The target is an iron-containing alcohol dehydrogenase from Gammaproteobacteria.

Target sequence: GYVHSMAHQLGGVYDLAHGLCNAILLAEVSHFNAKQVPERFVDIAKAMGIDTAAMTQEQAVNAALEAIDGLSAAVGTKQRLADLGVTEDKLAFMAQNALNDACSLTNPRKASLEEIVAIFKARM

Starting minibinder sequence: MTNRQRLASVIRSIRNIRELYREAKASEYEYIEASENAIEWFLIARDKLEEMVARDEAEEAAQ

Folding the sequences together gives this model.
């Protein structure tokens, strides 16, 4: 999906570690995908031990994403792409190449070029 | 929350997500993508937390 295709670009252009790029991108790409498959993210929330019984679907999805963000901060993987040397002038180039990556074919929600750029920008 | 508590929670989350995986249809790409990304991320978090817990416990033992 887009986590992998976008991480390929960060690794290729900036020599960033693939696992670090995946960790940085996961929450924002998951937020994008959750609009298409929110029931899968409710399932992930339950797997994380979040009590969803009194929550709406949107609340449960957001709780999962907030828990992931909190864990990322605690373990030091909530880094800004700009602090790792990523520059805005290459975002459109990387976004186009990510969309052309075969890994993008499995992403549950189809993104425009502009939407992929926005995901990168959200992590700058 | 202590780093050992965080580690236990991450290990439980990995186990629970793998169980969801075991029961999912192989051709359901939306399900597979979300679950695989979560597992990969939790494994990174687990490895970091194991290092942090070892460091915390070594510091406590040295007091």
């Amino acid at each position: 999906g887009y986590v992998h295709s976008m991480a390929h670009q960060l690794g290729g252009v900036y020599d960033l570690a693939h696992g670090l790029c995946n960790a940085i991108l996961l929450a924002e790409v998951s937020h994008f995908n959750a609009k298409q498959v929110p029931e899968r993210f409710v399932d992930i929330a339950k797997a994380m031990g979040i009590d969803t019984a009194a929550m709406t679907q949107e609340q449960a999805v957001n709780a999962a994403l907030e828990a992931i963000d909190g864990l990322s901060a605690a373990v030091g993987t909530k880094q800004r792409l700009a602090d790792l040397g990523v520059t805005e002038d290459k975002l459109a180039f990387m976004a186009q190449n990510a969309l052309n990556d075969a890994c993008s074919l499995t992403n549950p929600r189809k993104a425009s070029l502009e939407e992929i750029v926005a995901i990168f920008k959200a992590r700058m | 929350m202590t780093n050992r508590q965080r580690l236990a929670s991450v290990i439980r989350s990995i186990r629970n997500i793998r169980e969801l995986y075991r029961e999912a249809k192989a051709s359901e790409y939306e399900y597979i993508e979300a679950s695989e990304n979560a597992i990969e991320w939790f494994l990174i978090a687990r490895d970091k937390l194991e290092e942090m817990v070892a460091r915390d416990e070594a510091e406590e033992a040295a007091q």

All structures and binding outcomes here are computed predictions, with no measurements behind them.

In round 1, E33→Q/L49→M appears detrimental to predicted binding. In the starting design, binder E33 hydrogen-bonds to the backbone of target G1 and rests against target P108, while binder L49 lies on target V75. The variant cannot be placed reliably, so its contacts are unknown. Glutamine keeps the shape of glutamate but loses its charge, which may matter, though either swap could be responsible. The starting design remains the current lead.

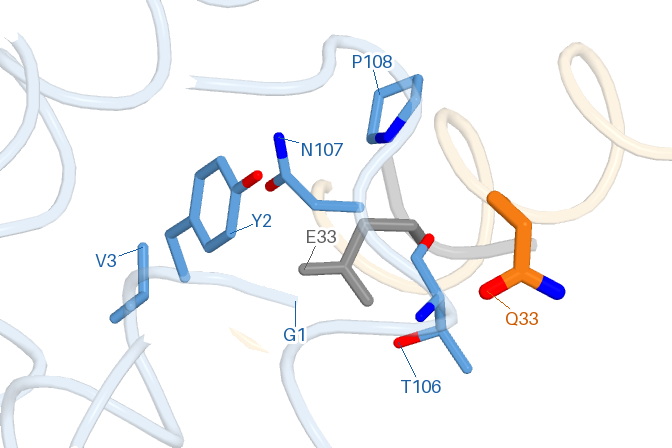
E33→Q near target G1, T106 and P108, with the old side chain in gray, the new one in orange and target residues in blue. Here and below, any dashes link polar atoms that lie close in one sampled model; the description keeps to bonds found in a majority of the models.

With S13→L/L20→F/N37→M/M52→V introduced in round 2, predicted affinity falls sharply. On the binder's first helix, S13 sits against target M48 and L20 against target D43. On the second, N37 and M52 only graze the target. No trustworthy arrangement emerges for the variant. Three of the new side chains are larger, so crowding is a possible cause, and the swaps are dropped.

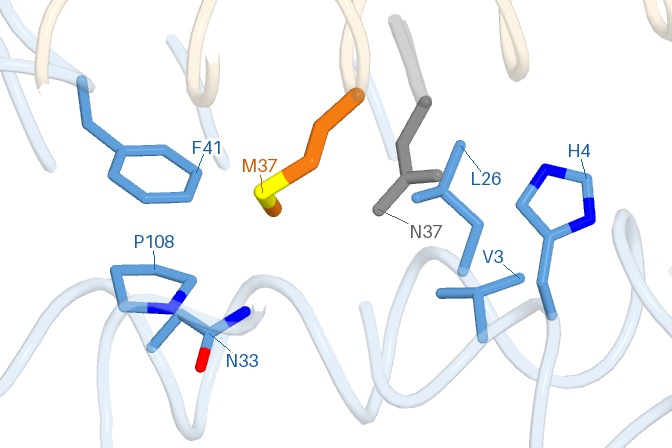
N37→M near target V3, H4 and L26.

Predicted affinity following R6→E/W41→M in round 3 turns out about unchanged. Binder W41 fills a largely hydrophobic pocket formed by target A23, L26, I68, L71 and S72. Methionine still reaches L26, I68 and S72, while binder position 6 moves from target A74 to L71. A flexible nonpolar chain can apparently stand in for the large ring in this setting. With no gain, the current lead stays.

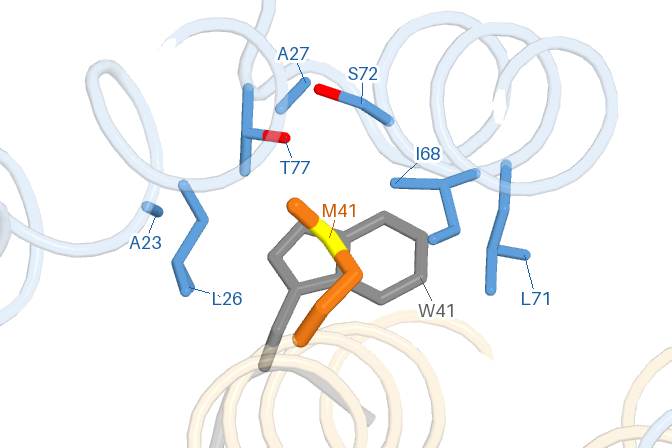
W41→M among target A23, L26, I68, L71 and S72.

Round 4 evaluates N16→E/N37→H/K48→E, which badly hurts predicted binding. Binder N16 hydrogen-bonds to the backbone of target A47, and binder K48 lies along target V75. The variant's position is too uncertain to read. Glutamate cannot donate a hydrogen bond as asparagine can, and at 48 it reverses the charge. Either change could be costly, as could the ring at 37, and none is kept.

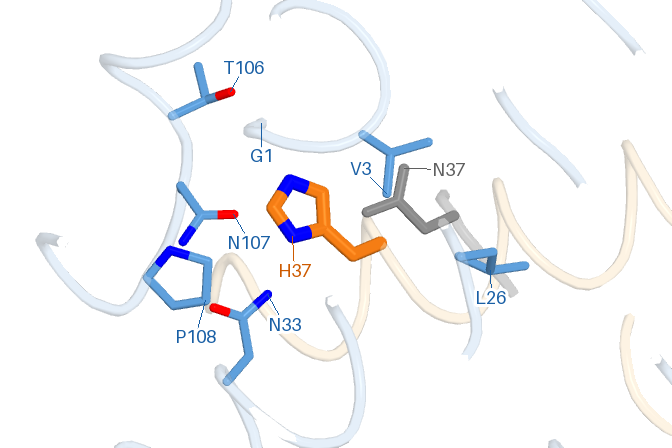
N37→H near target V3, L26 and N33.

In round 5, R12→E/E30→D/Y31→G/A45→K appears strongly detrimental to predicted binding. Binder E30 touches target V37 and P108, Y31 covers target R40, and A45 sits against target L71; binder R12 hardly reaches the target. The variant finds no dependable placement. Glycine removes a side chain and tends to loosen a helix, while lysine at 45 puts a long, charged group where a methyl meets a leucine. Both are plausible liabilities, and the current lead stands.

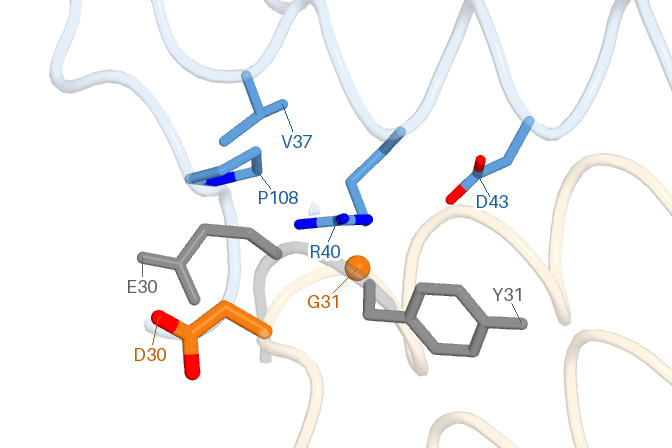
E30→D and Y31→G laid onto the earlier design's pose, near target V37, R40 and P108.

With Y31→K/W41→Y introduced in round 6, predicted affinity rises sharply. Binder Y41 keeps tryptophan's contacts with target A23, L26, I68 and L71, and adds hydrogen bonds to target S72 and the backbones of I68 and S72. A ring tipped with a hydroxyl suits a greasy pocket that also offers polar partners. Binder K31 rests on target R40, as the old tyrosine did. Elsewhere, binder L20 gains contact with target I44 and A47, and binder E33 bonds to target T106, although binder E40 loses its bond to target N22. The new bonds at 41 are an appealing explanation, but neither swap is tested alone. This design becomes the current lead.

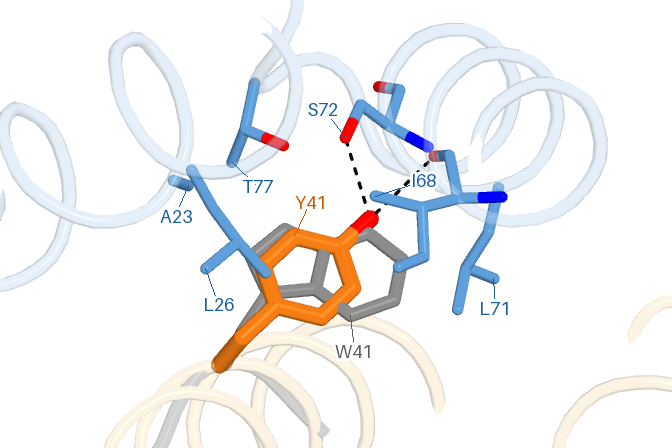
W41→Y among target L26, I68, L71 and S72.

Predicted affinity following R6→I/L20→I/S35→V/E40→H in round 7 turns out lower. Binder position 20 keeps target D43 but lets go of I44 and A47, perhaps because isoleucine branches closer to the backbone than leucine. Binder H40 touches target N22 and gives up glutamate's hydrogen bond to target H4. Binder I6 and V35 only brush the surface. These losses seem to outweigh a new salt bridge between binder E28 and target R40, and the swaps are discarded.

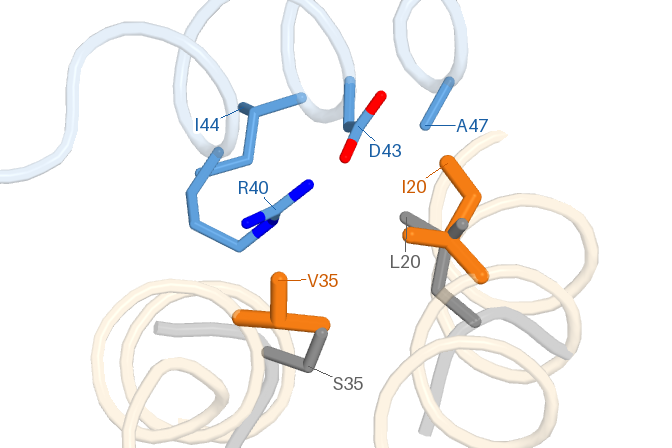
L20→I and S35→V near target R40, D43, I44 and A47.

Round 8 tests S13→H/K48→M, which greatly hurts predicted binding. Locally, both look attractive: binder H13 bonds to the backbone of target A47 and leans on target M48, which serine was scarcely touching, and binder M48 adds target A23 to its contact with V75. However, the whole binder shifts, pulling its L20 off target I44 and A47 and its E30 off target R40. Contacts gained at a swapped residue may be paid for elsewhere. The current lead is retained.

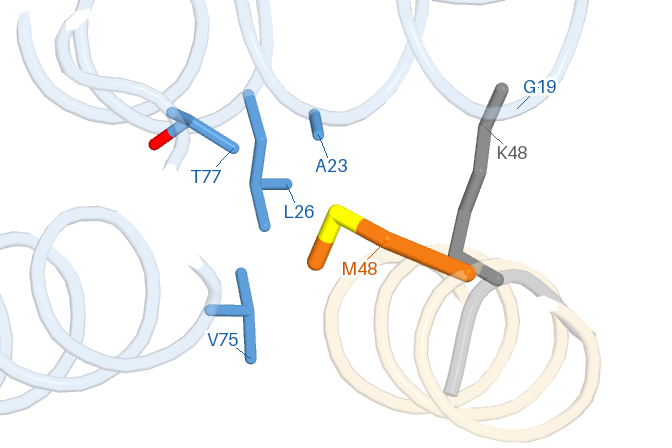
K48→M near target A23 and V75, with the old binder laid onto the new pose.

In round 9, S13→F/N16→F/K31→V/Y41→M appears highly detrimental to predicted binding. Binder N16 and Y41 lose the groups that hydrogen-bond to target A47, I68 and S72, a bulky ring arrives at 13, and position 31 is shortened beside target R40. The resulting complex is too uncertain to interpret. Methionine at 41 was tolerated in round 3, but there it replaced tryptophan, which lacked tyrosine's bonds. None of these swaps goes forward.

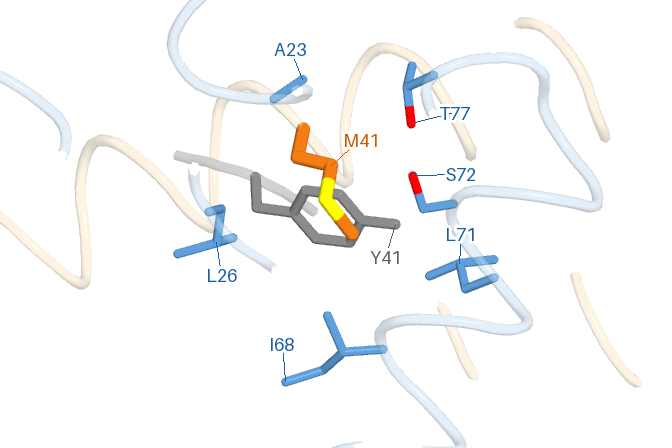
Y41→M near target L26, I68, L71 and S72.

With R6→F/F42→W/K48→N introduced in round 10, predicted affinity drops steeply. In the current lead, binder R6 meets target A74, F42 nestles against target M48 and L71, and K48 runs along target V75. The variant has no reliable docking position. Tryptophan may be too large at 42, or asparagine may poorly replace lysine's long carbon chain, but the causes cannot be separated. The current lead holds.

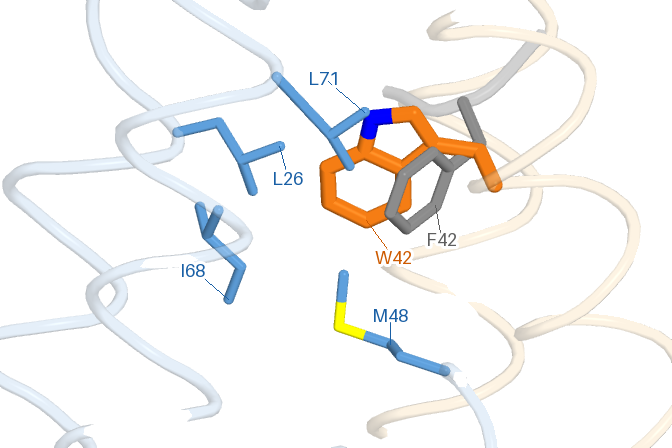
F42→W near target M48 and L71.

Predicted affinity following Y21→K/E30→A/S35→T/N37→D in round 11 turns out higher. Binder T35 hydrogen-bonds to target R40, whereas serine only skimmed target I44. Valine, of similar shape but without a hydroxyl, made no such bond in round 7. Binder A30 keeps target P108 while releasing V37 and R40, suggesting that a long side chain is unnecessary there. Binder D37 moves from target V3 to L26, position 21 makes no lasting contact before or after, and binder E40 regains its bond to target N22. The credit cannot be divided, and all four swaps enter the current lead.

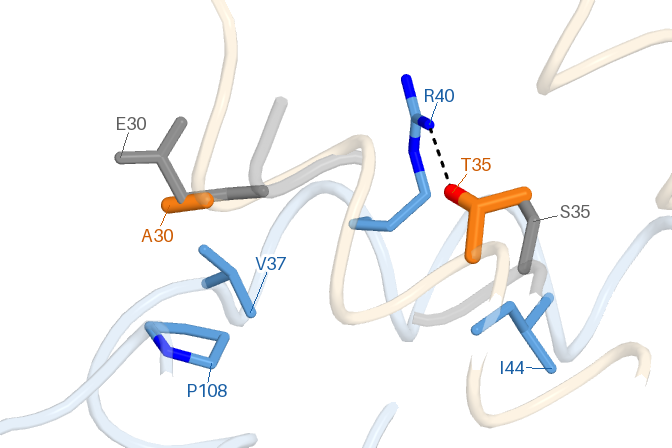
E30→A and S35→T near target V37, R40 and P108.

Round 12 evaluates I17→D/K31→R, which hurts predicted binding considerably. Binder K31 forms a salt bridge with target E39, despite lying near the positive charge of target R40. Arginine still touches both but bridges to target D43 instead. At binder position 17, isoleucine lightly touches target I44 and A47, and aspartate only grazes A47. A charge beside that nonpolar patch may be unfavorable, though the contacts do not explain so large a drop. Both swaps are dropped.

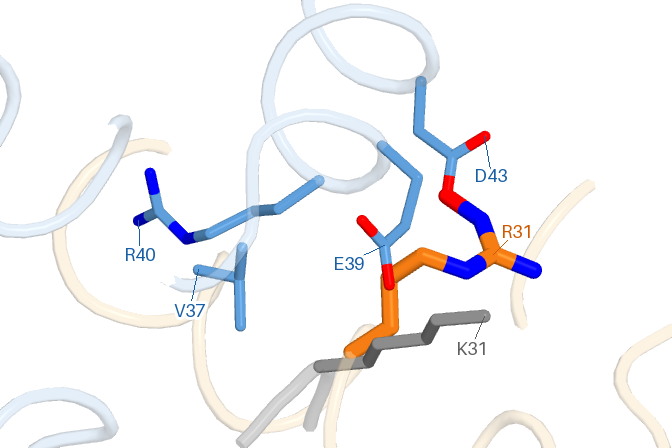
K31→R near target E39, R40 and D43.

In round 13, F42→W/K48→W appears very detrimental to predicted binding. Binder W42 keeps phenylalanine's partners, target M48 and L71. Binder W48 leaves target T77, spreads over target G19, L20, A23 and V75, and bonds to the V75 backbone. As in round 8, the binder shifts: its V10 leaves target L71 and its N16 loses target A47. The extra bulk plausibly pushes the first helix out of place, and the current lead is unchanged.

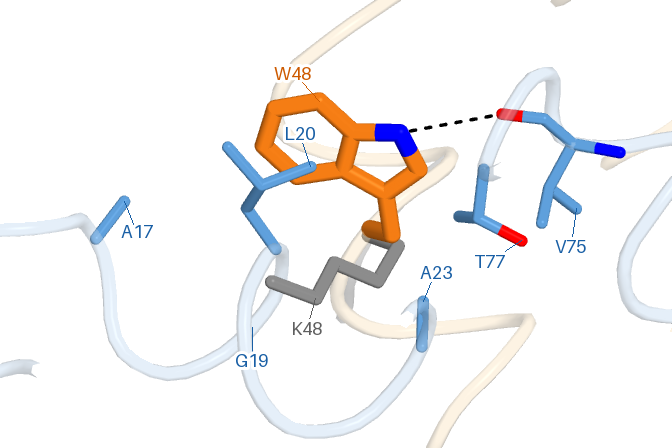
K48→W near target G19, L20, A23 and V75, with the old binder laid onto the new pose.

With R6→L/V10→I/N16→F introduced in round 14, predicted affinity falls a long way. Binder L6 moves from target A74 to L71, which binder position 10 continues to touch. Binder F16 lies on target K46 and A47 but cannot make asparagine's hydrogen bond. Binder S13 picks up a bond to the A47 backbone, yet binder T35 loses target R40 and A30 loses target P108. The added hydrophobic surface seems not to cover these losses, and the swaps are set aside.

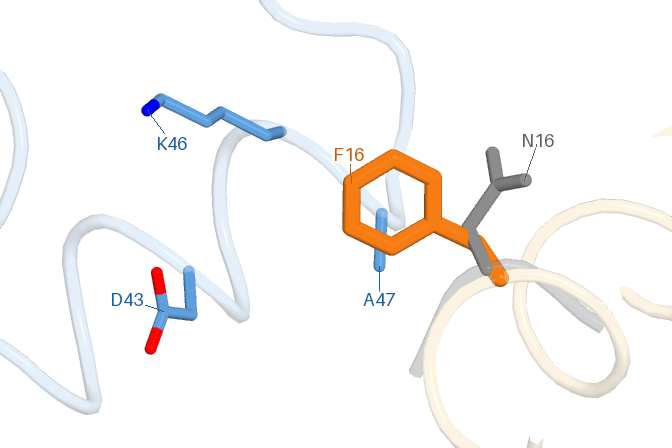
N16→F near target K46 and A47.

Predicted affinity following I17→R/E33→D/A38→K/K48→T in round 15 turns out much lower. The swaps put long, positive chains at binder 17 and 38, both facing target I44. They also shorten binder E33, which reaches the backbone of target G1, and K48, which spans target V75 and T77. The variant cannot be positioned with any certainty, so crowding and lost reach remain guesses. The current lead stays.

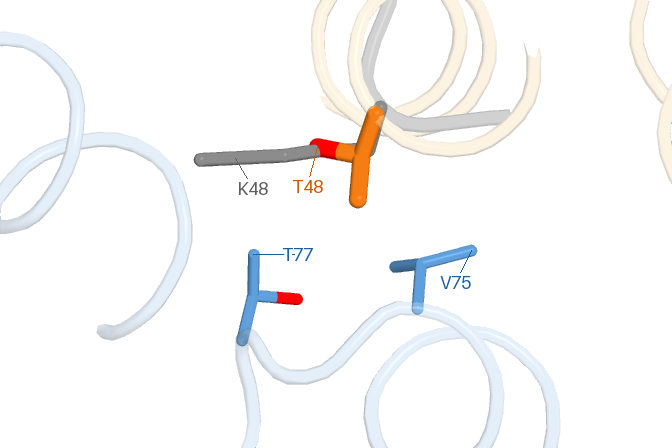
K48→T laid onto the earlier design's pose, near target V75 and T77.

Round 16 tests D37→L/Y41→S/F42→L, which hurts predicted binding. Binder L37 adds target V3 to its contact with L26. However, binder S41 only skims target L26 and I68 and makes none of tyrosine's hydrogen bonds, and binder L42 has little hold on target M48 and L71. A hydroxyl seems to be of little use at 41 without a ring to carry it into the pocket. These swaps are not kept.

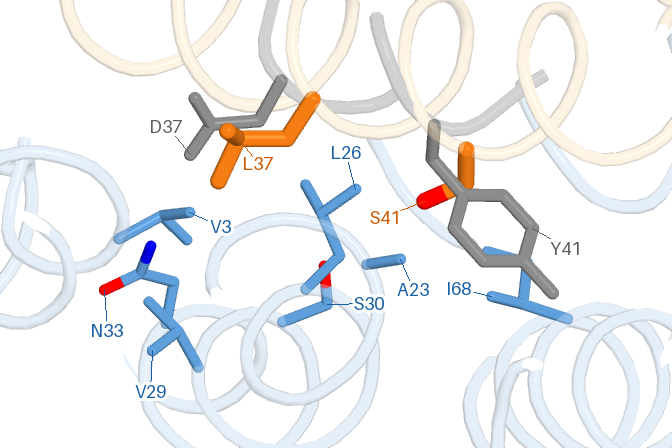
Y41→S and D37→L near target V3, L26 and I68.

In round 17, S13→T/I17→L/A24→N appears beneficial to predicted binding. Binder T13 keeps serine's contact with target M48 and adds both contact with target A47 and a hydrogen bond to its backbone. Binder L17 settles against target I44 and A47, which isoleucine only brushed. In the loop between the binder's helices, N24 hydrogen-bonds to target R40, which alanine hardly reached, and the backbone of binder K31 now bonds to it too. These modest changes seem to fill gaps without disturbing the fit, though their separate contributions are unknown. All three are kept.

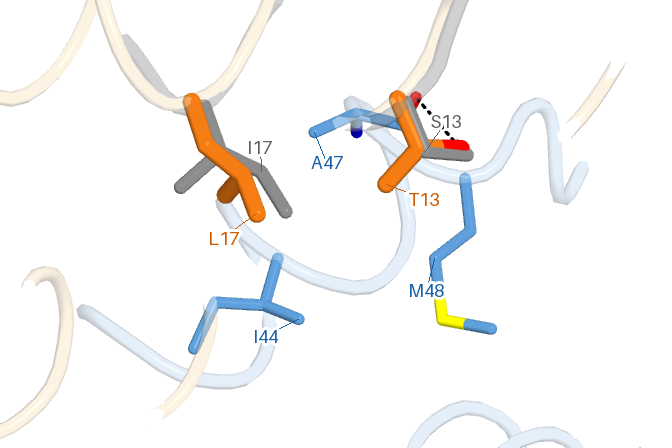
S13→T and I17→L against target I44, A47 and M48.

This design, carrying the swaps from rounds 6, 11 and 17, is the best overall. It is predicted to bind far better than the start, with a confidently modelled interface.

Final sequence: MTNRQRLASVIRTIRNLRELKRENKASEYAKIEATEDAIEYFLIARDKLEEMVARDEAEEAAQ

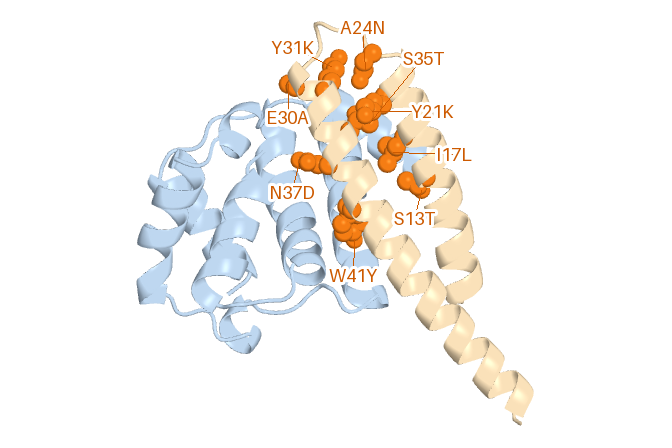
The whole final complex, with the target in pale blue, the binder in pale orange and side chains that differ from the start as orange spheres.

The predictions favor a hydrophobic center with well-placed hydrogen bonds, though every lesson comes from swaps made in groups. On the binder's second helix, they favor tyrosine at 41, filling the pocket at target L26, I68 and L71 while bonding to I68 and S72. Beside it they favor phenylalanine at 42 against target M48 and L71, alanine at 38 and 45, and lysine at 48 along target V75 and T77. Binder E33 and E40 supply hydrogen bonds to target G1 and H4.

On the first helix, the predictions favor compact hydrogen-bond donors, T13 and N16, for the backbone of target A47, with leucines at 17 and 20 covering target R40, D43, I44 and A47. Target R40 is best served by neutral polar partners such as binder N24 and T35, with K31 alongside.

The predictions disfavor designs with bulky groups at binder 13 or 16, charges at 17, 38 or 45, a tiny residue at 41, or replacements for E33, F42 or K48. Above all, they favor small improvements in fit that leave both helices in place over larger side chains that gain contacts by moving the binder.